Mutating a nanobody against a helix-turn-helix regulator

The target is a helix-turn-helix transcriptional regulator from Nocardioidaceae, possibly one domain of it: MSHALPPHRSEDALRLDETDLQILRLISEGVTVDGAARRVSLSERTVRRRLSSIATEMGVGTTIEAVVTAVRRGLI

The starting nanobody, numbered sequentially along its chain: QVQLQESGGGLVQAGDSLRLSCTTSGSTSSIFLIGWFRQAPGEEREFGASIFRSGRTNYADSVKGRFTISRDNAKNTVYLQMNSLKAEDTAVYYCAALLLINGLILVDYLYWGQGTQVTVSS

Computed backbone of the complex, before any changes:
């Protein structure tokens, strides 16, 4: 149940690309947003936007919560 | 479209080893990763270990160094080798599949096995 989505599950399934996972892994390892941006060849602004979107998609309010969620789901 | 079946659970003594198996069938080419989860009575289900299509693995801190996840693609089977078992490892163990659809990773596990009981007596 904790892994189930709300009533819009099949249409609203959370989707991440490989770059999103790489960003999350880097942040979980203590890499700064700027450092992650360099490593994935995106601007810092774009990385911050992706992190915000990831957090929203996971139903949480912060990047740290998104990282914790990803770890708890075995994604990183 | 994906079916998972766990096997290999049982009753063992603290310090023993067990190997769990997760056999997959159906649209197995869509699987991005297989995760093992466990749930003790009165507790929420918690992540144990995962293995990606690429072979990358992740482990929860509570099992790191004691559990090893591996895969035999010819058998469509993922294994969880559990060594140095402790009473706190007692739980129902589930495997679950996370899919890759149209190049995107669905972050919810949509397909789960039925679970296999592991009981570790002290």
């Amino acid at each position: 149940m904790s892994h189930a989505l709300p009533p819009h599950r099949s249409e609203d399934a959370l989707r991440l690309d490989e770059t999103d996972l790489q960003i999350l892994r880097l942040i979980s390892e203590g890499v700064t947003v700027d450092g992650a941006a360099r490593r994935v060849s995106l601007s810092e602004r774009t990385v911050r936007r992706r992190l915000s979107s990831i957090a929203t998609e996971m139903g949480v309010g912060t990047t740290i919560e998104a990282v914790v969620t990803a770890v708890r789901r075995g994604l990183i | 479209q994906v079916q998972l079946q766990e096997s290999g659970g049982g009753l063992v003594q603290a310090g023993d080893s067990l190997r769990l198996s997760c056999t997959t069938s159906g649209s197995t080419s869509s699987i991005f990763l297989i995760g093992w989860f466990r749930q003790a009575p009165g507790e929420e289900r918690e992540f144990g270990a995962s293995i990606f299509r690429s072979g990358r693995t992740n482990y929860a801190d509570s099992v790191k160094g004691r559990f090893t996840i591996s895969r035999d693609n010819a058998k469509n089977t993922v294994y969880l080798q559990m060594n140095s078992l402790k009473a706190e490892d007692t739980a129902v163990y589930y495997c679950a599949a996370l899919l890759l659809i149209n190049g995107l990773i669905l972050v919810d596990y949509l397909y789960w096995g039925q679970g296999t009981q592991v009981t570790v007596s002290s």

All structures and effects here are computed predictions, and none has been confirmed by experiment.

Trial 1. What happens on mutating the binder's leucine 104 to isoleucine and isoleucine 105 to valine, both in CDR3?

Result: The predicted effect is negative. Position 104 still touches the target's Arg15 and Asp17. Val105 keeps the backbone hydrogen bond to target Leu16 and the contact with Leu21, but no longer reaches Glu18. Binder Asn58 and Val107 each lose a hydrogen bond, which new contacts elsewhere apparently do not offset.

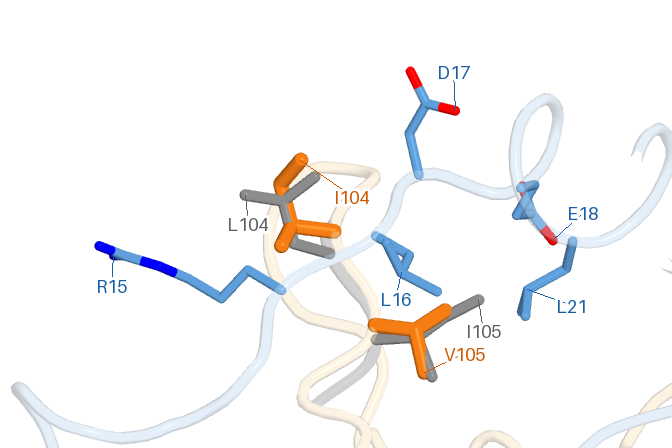
Leucine 104 to isoleucine and isoleucine 105 to valine near target Arg15 through Glu18 and Leu21, with old side chains gray, new ones orange and the target blue. Each close-up shows one of several predicted models, with close polar atoms joined by dashes; the discussion ignores those that don't recur across predictions.

Trial 2. What about serine 50 to arginine with phenylalanine 52 to methionine, in CDR2?

Result: The pair is predicted to be very harmful, leaving no reliable binding pose. In the baseline, Ser50 hydrogen-bonds to the backbone of target Gly74, and Phe52 rests on target Leu75. Arginine may be too long for serine's place.

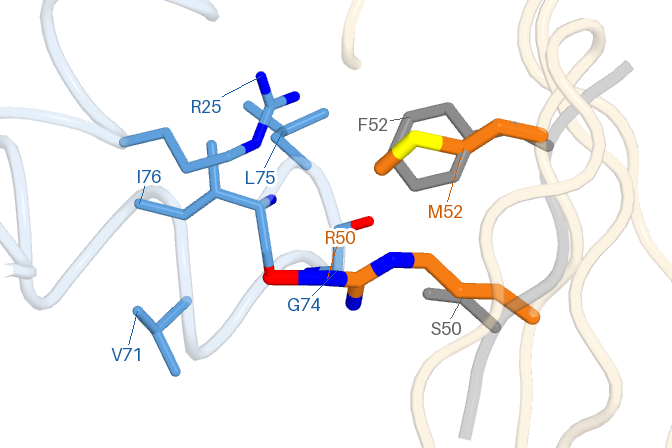
Serine 50 to arginine and phenylalanine 52 to methionine near target Gly74 and Leu75.

Trial 3. How does asparagine 58 to tryptophan, in CDR2, fare?

Result: The predicted effect is strongly negative, and the pose becomes uncertain. Asn58 hydrogen-bonds to the backbone of target Gly74 and Ile76, at the chain's end. A bulky indole probably cannot reproduce the small amide's bonds.

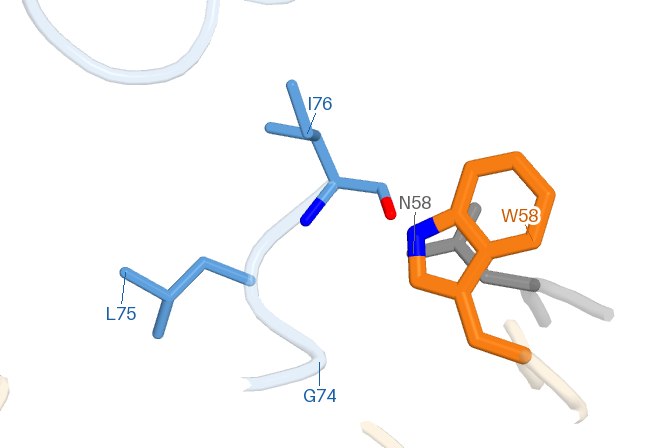
Asparagine 58 to tryptophan beside target Gly74, Leu75 and Ile76.

Trial 4. What does isoleucine 105 to leucine do in CDR3?

Result: It is predicted to be harmful. Like valine, leucine keeps the target's Leu16 and Leu21 but misses Glu18. Its neighbors suffer too: Leu106 loses target Arg15, and Val107 loses target Leu75. Side-chain shape seems to matter here, since the size is unchanged.

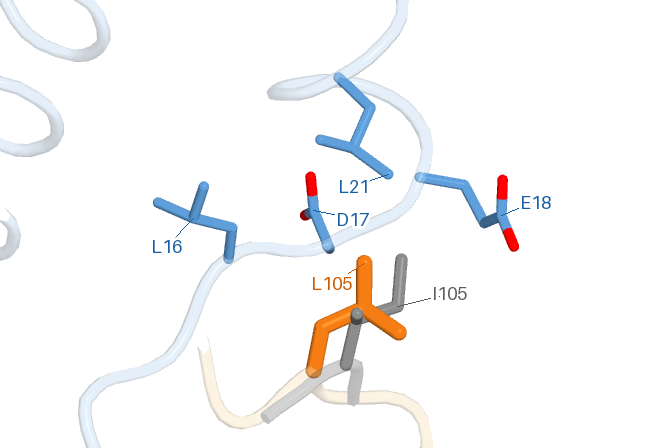
Isoleucine 105 to leucine beside target Leu16, Glu18 and Leu21.

Trial 5. What follows from aspartate 108 to tyrosine with tyrosine 109 to serine, in CDR3?

Result: A large negative effect is predicted, with no dependable placement of the binder. Both original residues hold target Arg73, Asp108 by a salt bridge and Tyr109 by packing and a hydrogen bond to its backbone. Removing the charge and the ring together probably undoes that grip.

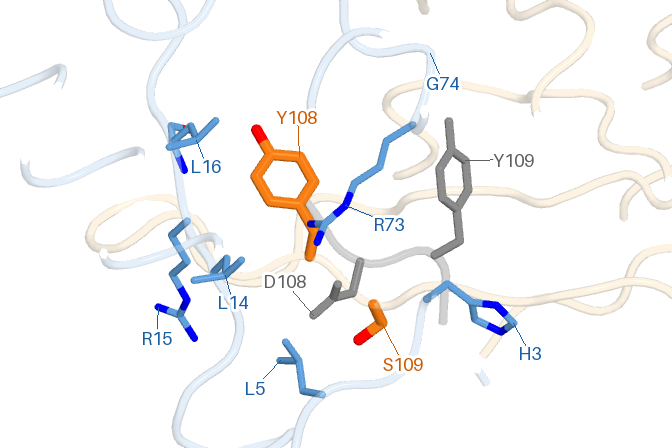
Aspartate 108 to tyrosine and tyrosine 109 to serine, overlaid on the baseline pose near target Leu14 and Arg73.

Trial 6. How do asparagine 58 to leucine in CDR2 and leucine 106 to aspartate in CDR3 perform?

Result: They are predicted to be very harmful, and no clear pose emerges. Leucine's side chain cannot make Asn58's hydrogen bonds. Leu106 lies against target Arg15, where aspartate offers an opposite charge but less packing surface. Either mutation could be responsible.

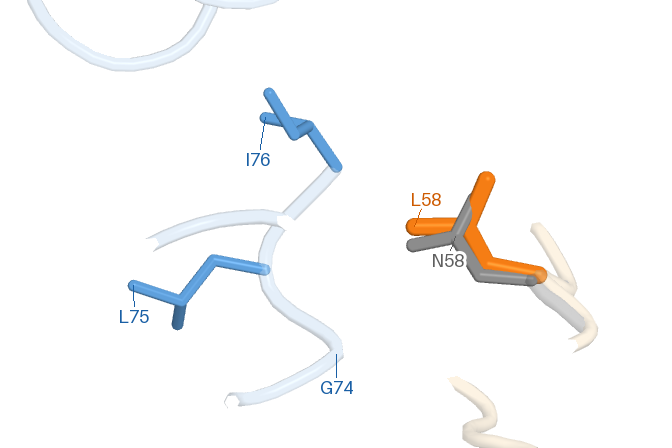
Asparagine 58 to leucine, overlaid on the baseline pose near target Gly74 and Ile76.

Trial 7. What comes of valine 107 to alanine, in CDR3?

Result: This mutation is predicted to be helpful and enters the baseline. Ala107 keeps the backbone hydrogen bonds to target Leu14 and Arg73 and still touches Leu14 and Leu16. It gives up target Leu75, which binder Leu98 now reaches, while binder Ile105 and Asp108 add packing. The smaller side chain may let the loop settle closer.

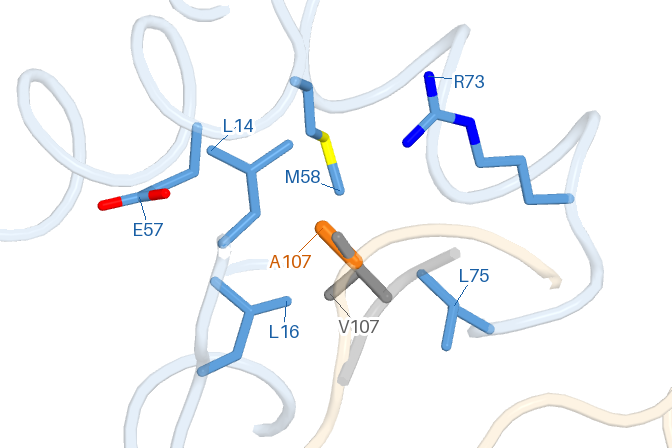
Valine 107 to alanine among target Leu14, Leu16, Arg73 and Leu75.

Trial 8. What about phenylalanine 52 to leucine in CDR2 with leucine 110 to phenylalanine in CDR3?

Result: The predicted effect is strongly positive, and both mutations join the baseline. Leu110 had no consistent contact, whereas Phe110 lies against target Arg73; aromatic rings generally suit arginine's flat, charged end. Leu52 only grazes target Leu75, which binder Leu33 now touches. Binder Leu106 and Asp108 gain target Ala13 and Pro7, respectively, though Asn58 loses its bond to Ile76 and Ile105 loses some packing. The credit cannot be divided between the mutations.

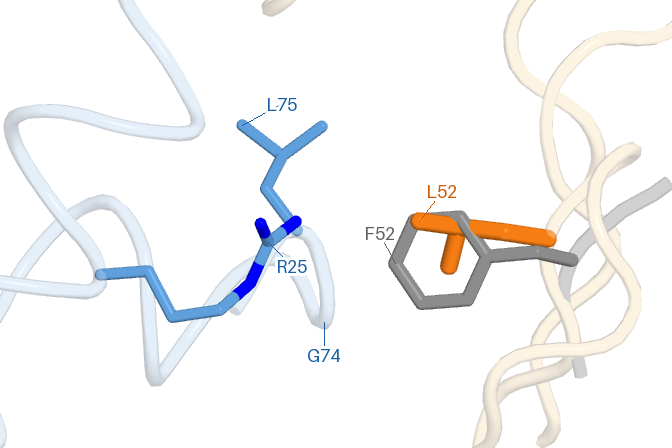
Phenylalanine 52 to leucine near target Arg25, Gly74 and Leu75.

Trial 9. What happens with asparagine 58 to aspartate in CDR2 and alanine 107 to asparagine in CDR3?

Result: Together they are predicted to be very harmful, leaving the pose unresolved. Aspartate lacks the donor that Asn58 presumably offers the backbone of target Gly74. Asn107 would also put a larger, polar group against the target's nonpolar Leu14 and Leu16.

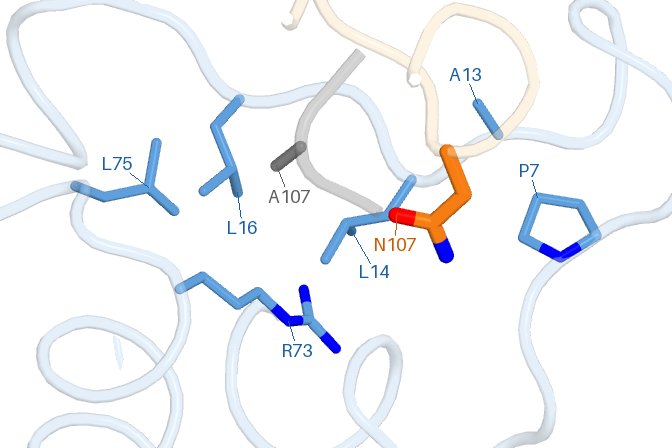
Alanine 107 to asparagine, overlaid on the baseline pose near target Leu14, Leu16 and Leu75.

Trial 10. How do leucine 33 to aspartate in CDR1 and leucine 106 to isoleucine in CDR3 fare?

Result: The predicted effect is sharply negative, without a trustworthy pose. Leu33 covers target Leu75, and Leu106 touches target Ala13 and Arg15. A charge against Leu75 seems the likelier problem, though isoleucine's branching could contribute.

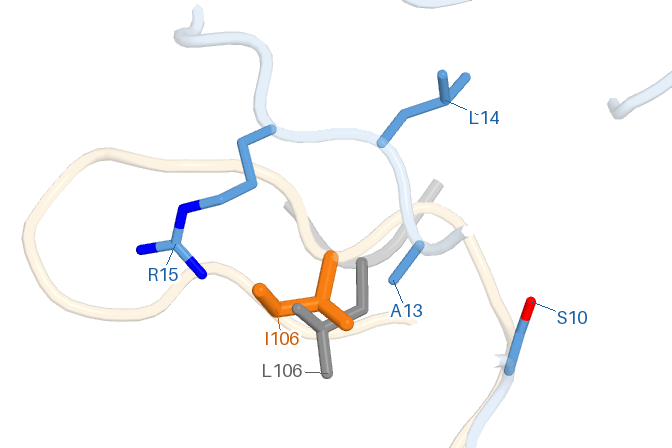
Leucine 106 to isoleucine beside target Ala13, Leu14 and Arg15.

Trial 11. What do aspartate 108 to glycine and tyrosine 109 to arginine do in CDR3?

Result: They are predicted to be very harmful, and the binder finds no definite position. In this baseline, Asp108 touches target Pro7 and hydrogen-bonds to the backbone of Leu14, while Tyr109 lies along target Pro7 through Ser10. Glycine removes a side chain, and arginine may be repelled by target Arg9.

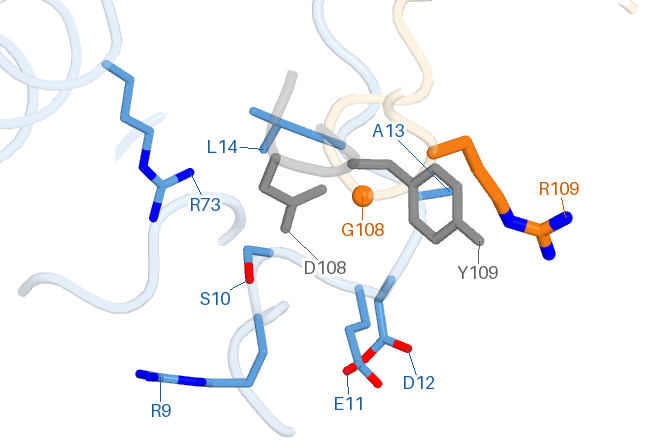
Aspartate 108 to glycine and tyrosine 109 to arginine near target Arg9, Ser10 and Leu14.

Trial 12. What follows from threonine 57 to isoleucine in CDR2 with leucine 100 to lysine in CDR3?

Result: The predicted effect is positive, so both enter the baseline. Neither original residue had a lasting target contact, and Ile57 still has none. Lys100, however, forms a salt bridge with Glu18 on a target helix. That charge pair is the likely source of the gain, although lysine is not tested alone.

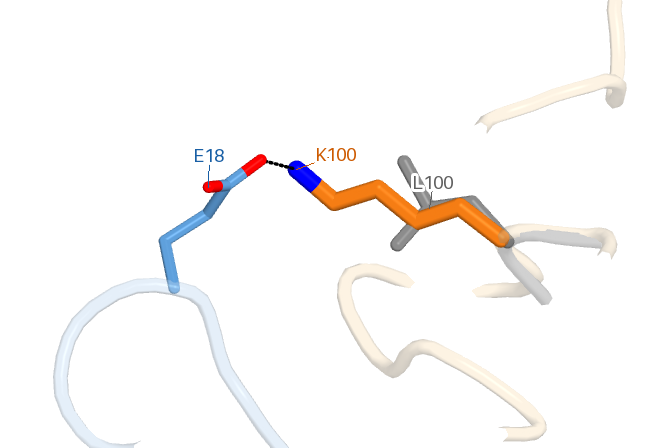
Leucine 100 to lysine beside target Glu18.

Trial 13. What about arginine 56 to histidine in CDR2 with aspartate 108 to proline in CDR3?

Result: This pair is predicted to be very harmful. His56 replaces a close approach of like charges with a hydrogen bond to target Arg25. But Pro108 loses Asp108's hold on target Pro7 and Leu14 and only brushes Asp12. The binder shifts, and Lys100's salt bridge breaks. Proline's rigid backbone may distort CDR3, outweighing any local gain.

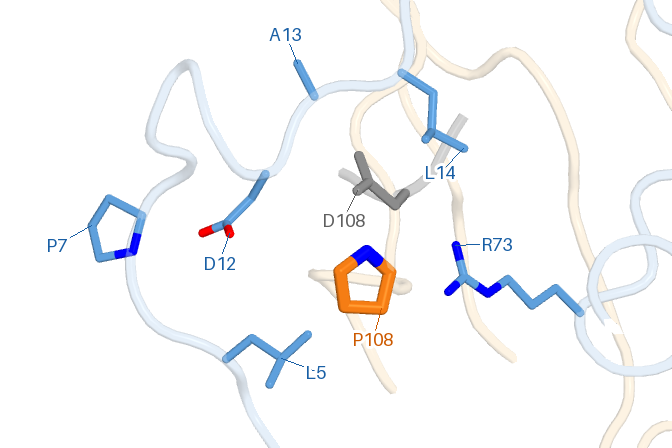
Aspartate 108 to proline near target Pro7, Asp12 and Leu14.

Trial 14. How do phenylalanine 32 to asparagine in CDR1 and glycine 103 to threonine in CDR3 perform?

Result: The predicted effect is strongly negative, with no convincing pose. Phe32 covers Glu18 and Leu21 on the target's helix, a surface asparagine would probably cover poorly. Gly103 only skims target Leu16 and Asp17, but threonine might crowd them or strain the loop.

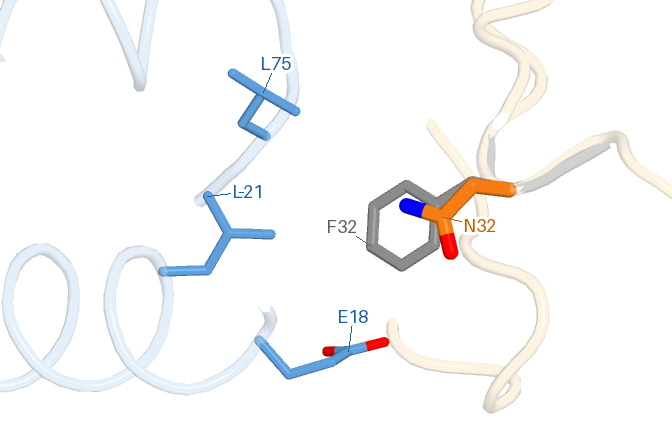
Phenylalanine 32 to asparagine, overlaid on the baseline pose near target Glu18 and Leu21.

Trial 15. What comes of leucine 52 to alanine with asparagine 58 to lysine, in CDR2?

Result: The combination is predicted to be harmful. Ala52 loses leucine's faint contacts, and Lys58 still touches target Ile76 but drops the hydrogen bond to Gly74. Binder Leu33 and Ser50 also lose packing against target Leu75 and Gly74, suggesting a looser hold on the target's tail.

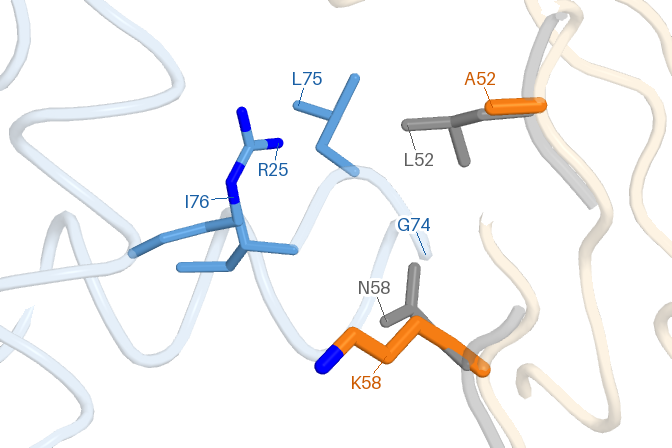
Leucine 52 to alanine and asparagine 58 to lysine near target Gly74, Leu75 and Ile76.

Trial 16. What happens with leucine 98 to lysine and leucine 106 to phenylalanine, in CDR3?

Result: A large negative effect is predicted, and the pose is unreliable. Lysine would bring a charge to where Leu98 meets the target's nonpolar Leu75. Phenylalanine may also be too bulky for Leu106's place against target Ala13 and Arg15.

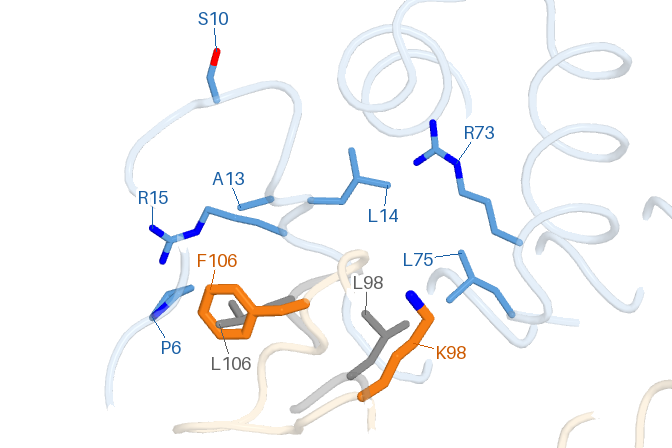
Leucine 98 to lysine and leucine 106 to phenylalanine near target Ala13, Arg15 and Leu75.

Trial 17. How do phenylalanine 32 to proline in CDR1 and serine 50 to aspartate in CDR2 fare?

Result: They are predicted to be very harmful, leaving the binder's placement in doubt. Proline removes the ring that covers target Glu18 and Leu21. Aspartate, unlike Ser50's hydroxyl, cannot normally donate a hydrogen bond to the backbone of target Gly74.

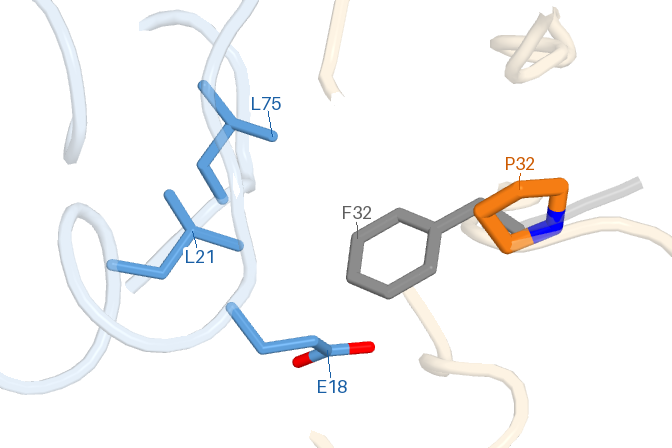
Phenylalanine 32 to proline, overlaid on the baseline pose near target Glu18 and Leu21.

Trial 18. What about arginine 56 to isoleucine with asparagine 58 to aspartate, in CDR2?

Result: The predicted effect is heavily negative, and no firm pose is found. Isoleucine removes the like charge beside target Arg25, but may also sacrifice Arg56's packing there. Asp58, shared with trial 9, again threatens the bond to target Gly74.

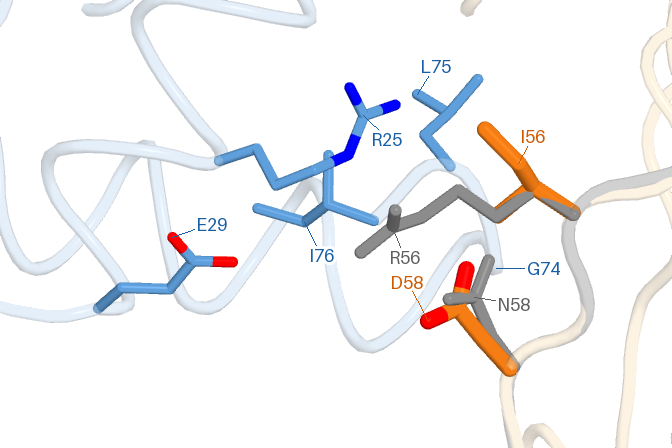
Arginine 56 to isoleucine and asparagine 58 to aspartate, overlaid on the baseline pose near target Arg25, Gly74 and Ile76.

Trial 19. What do arginine 56 to aspartate in CDR2 and isoleucine 105 to proline in CDR3 do?

Result: They are predicted to be very harmful, with the pose left undetermined. Asp56 could in principle pair with target Arg25. Proline, however, has no backbone NH and may disrupt Ile105's backbone pairing with target Leu16, as well as its contact with Leu21.

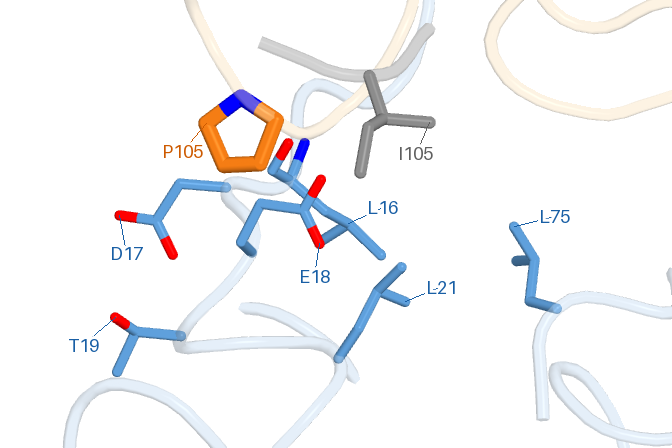
Isoleucine 105 to proline, overlaid on the baseline pose near target Leu16 and Leu21.

The best design is the baseline from trial 12, predicted to be far better than the start and to have a well-defined interface. It carries phenylalanine 52 to leucine, threonine 57 to isoleucine, leucine 100 to lysine, valine 107 to alanine and leucine 110 to phenylalanine.

Its sequence is: QVQLQESGGGLVQAGDSLRLSCTTSGSTSSIFLIGWFRQAPGEEREFGASILRSGRINYADSVKGRFTISRDNAKNTVYLQMNSLKAEDTAVYYCAALLKINGLILADYFYWGQGTQVTVSS

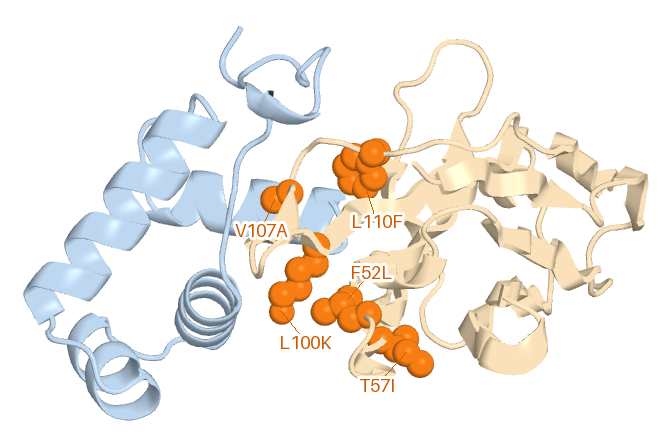
The final complex, with the target pale blue, the binder pale orange and side chains that differ from the start as orange spheres.

The predictions favor a binder whose CDR3 pairs backbone to backbone with target Leu14 and Leu16, with isoleucine at 105 and a small, nonpolar alanine at 107. Around that pairing, they favor keeping the binder's Leu104, Leu106, Asp108 and Tyr109 along the target's N-terminal loop. The preferred design meets target Glu18 and Leu21 with aromatic Phe32, Glu18 with positive Lys100, and Arg73 with aromatic Phe110. At the target's tail, it offers nonpolar Leu33 and Leu98 to Leu75, and the small hydrogen-bonding side chains of Ser50 and Asn58 to Gly74.

The predictions argue against replacing the binder's Asn58 or Ile105, placing charges against target Leu75, and putting proline in the contacting loops. Most of these warnings come from paired mutations, so the blame on any one residue remains an inference.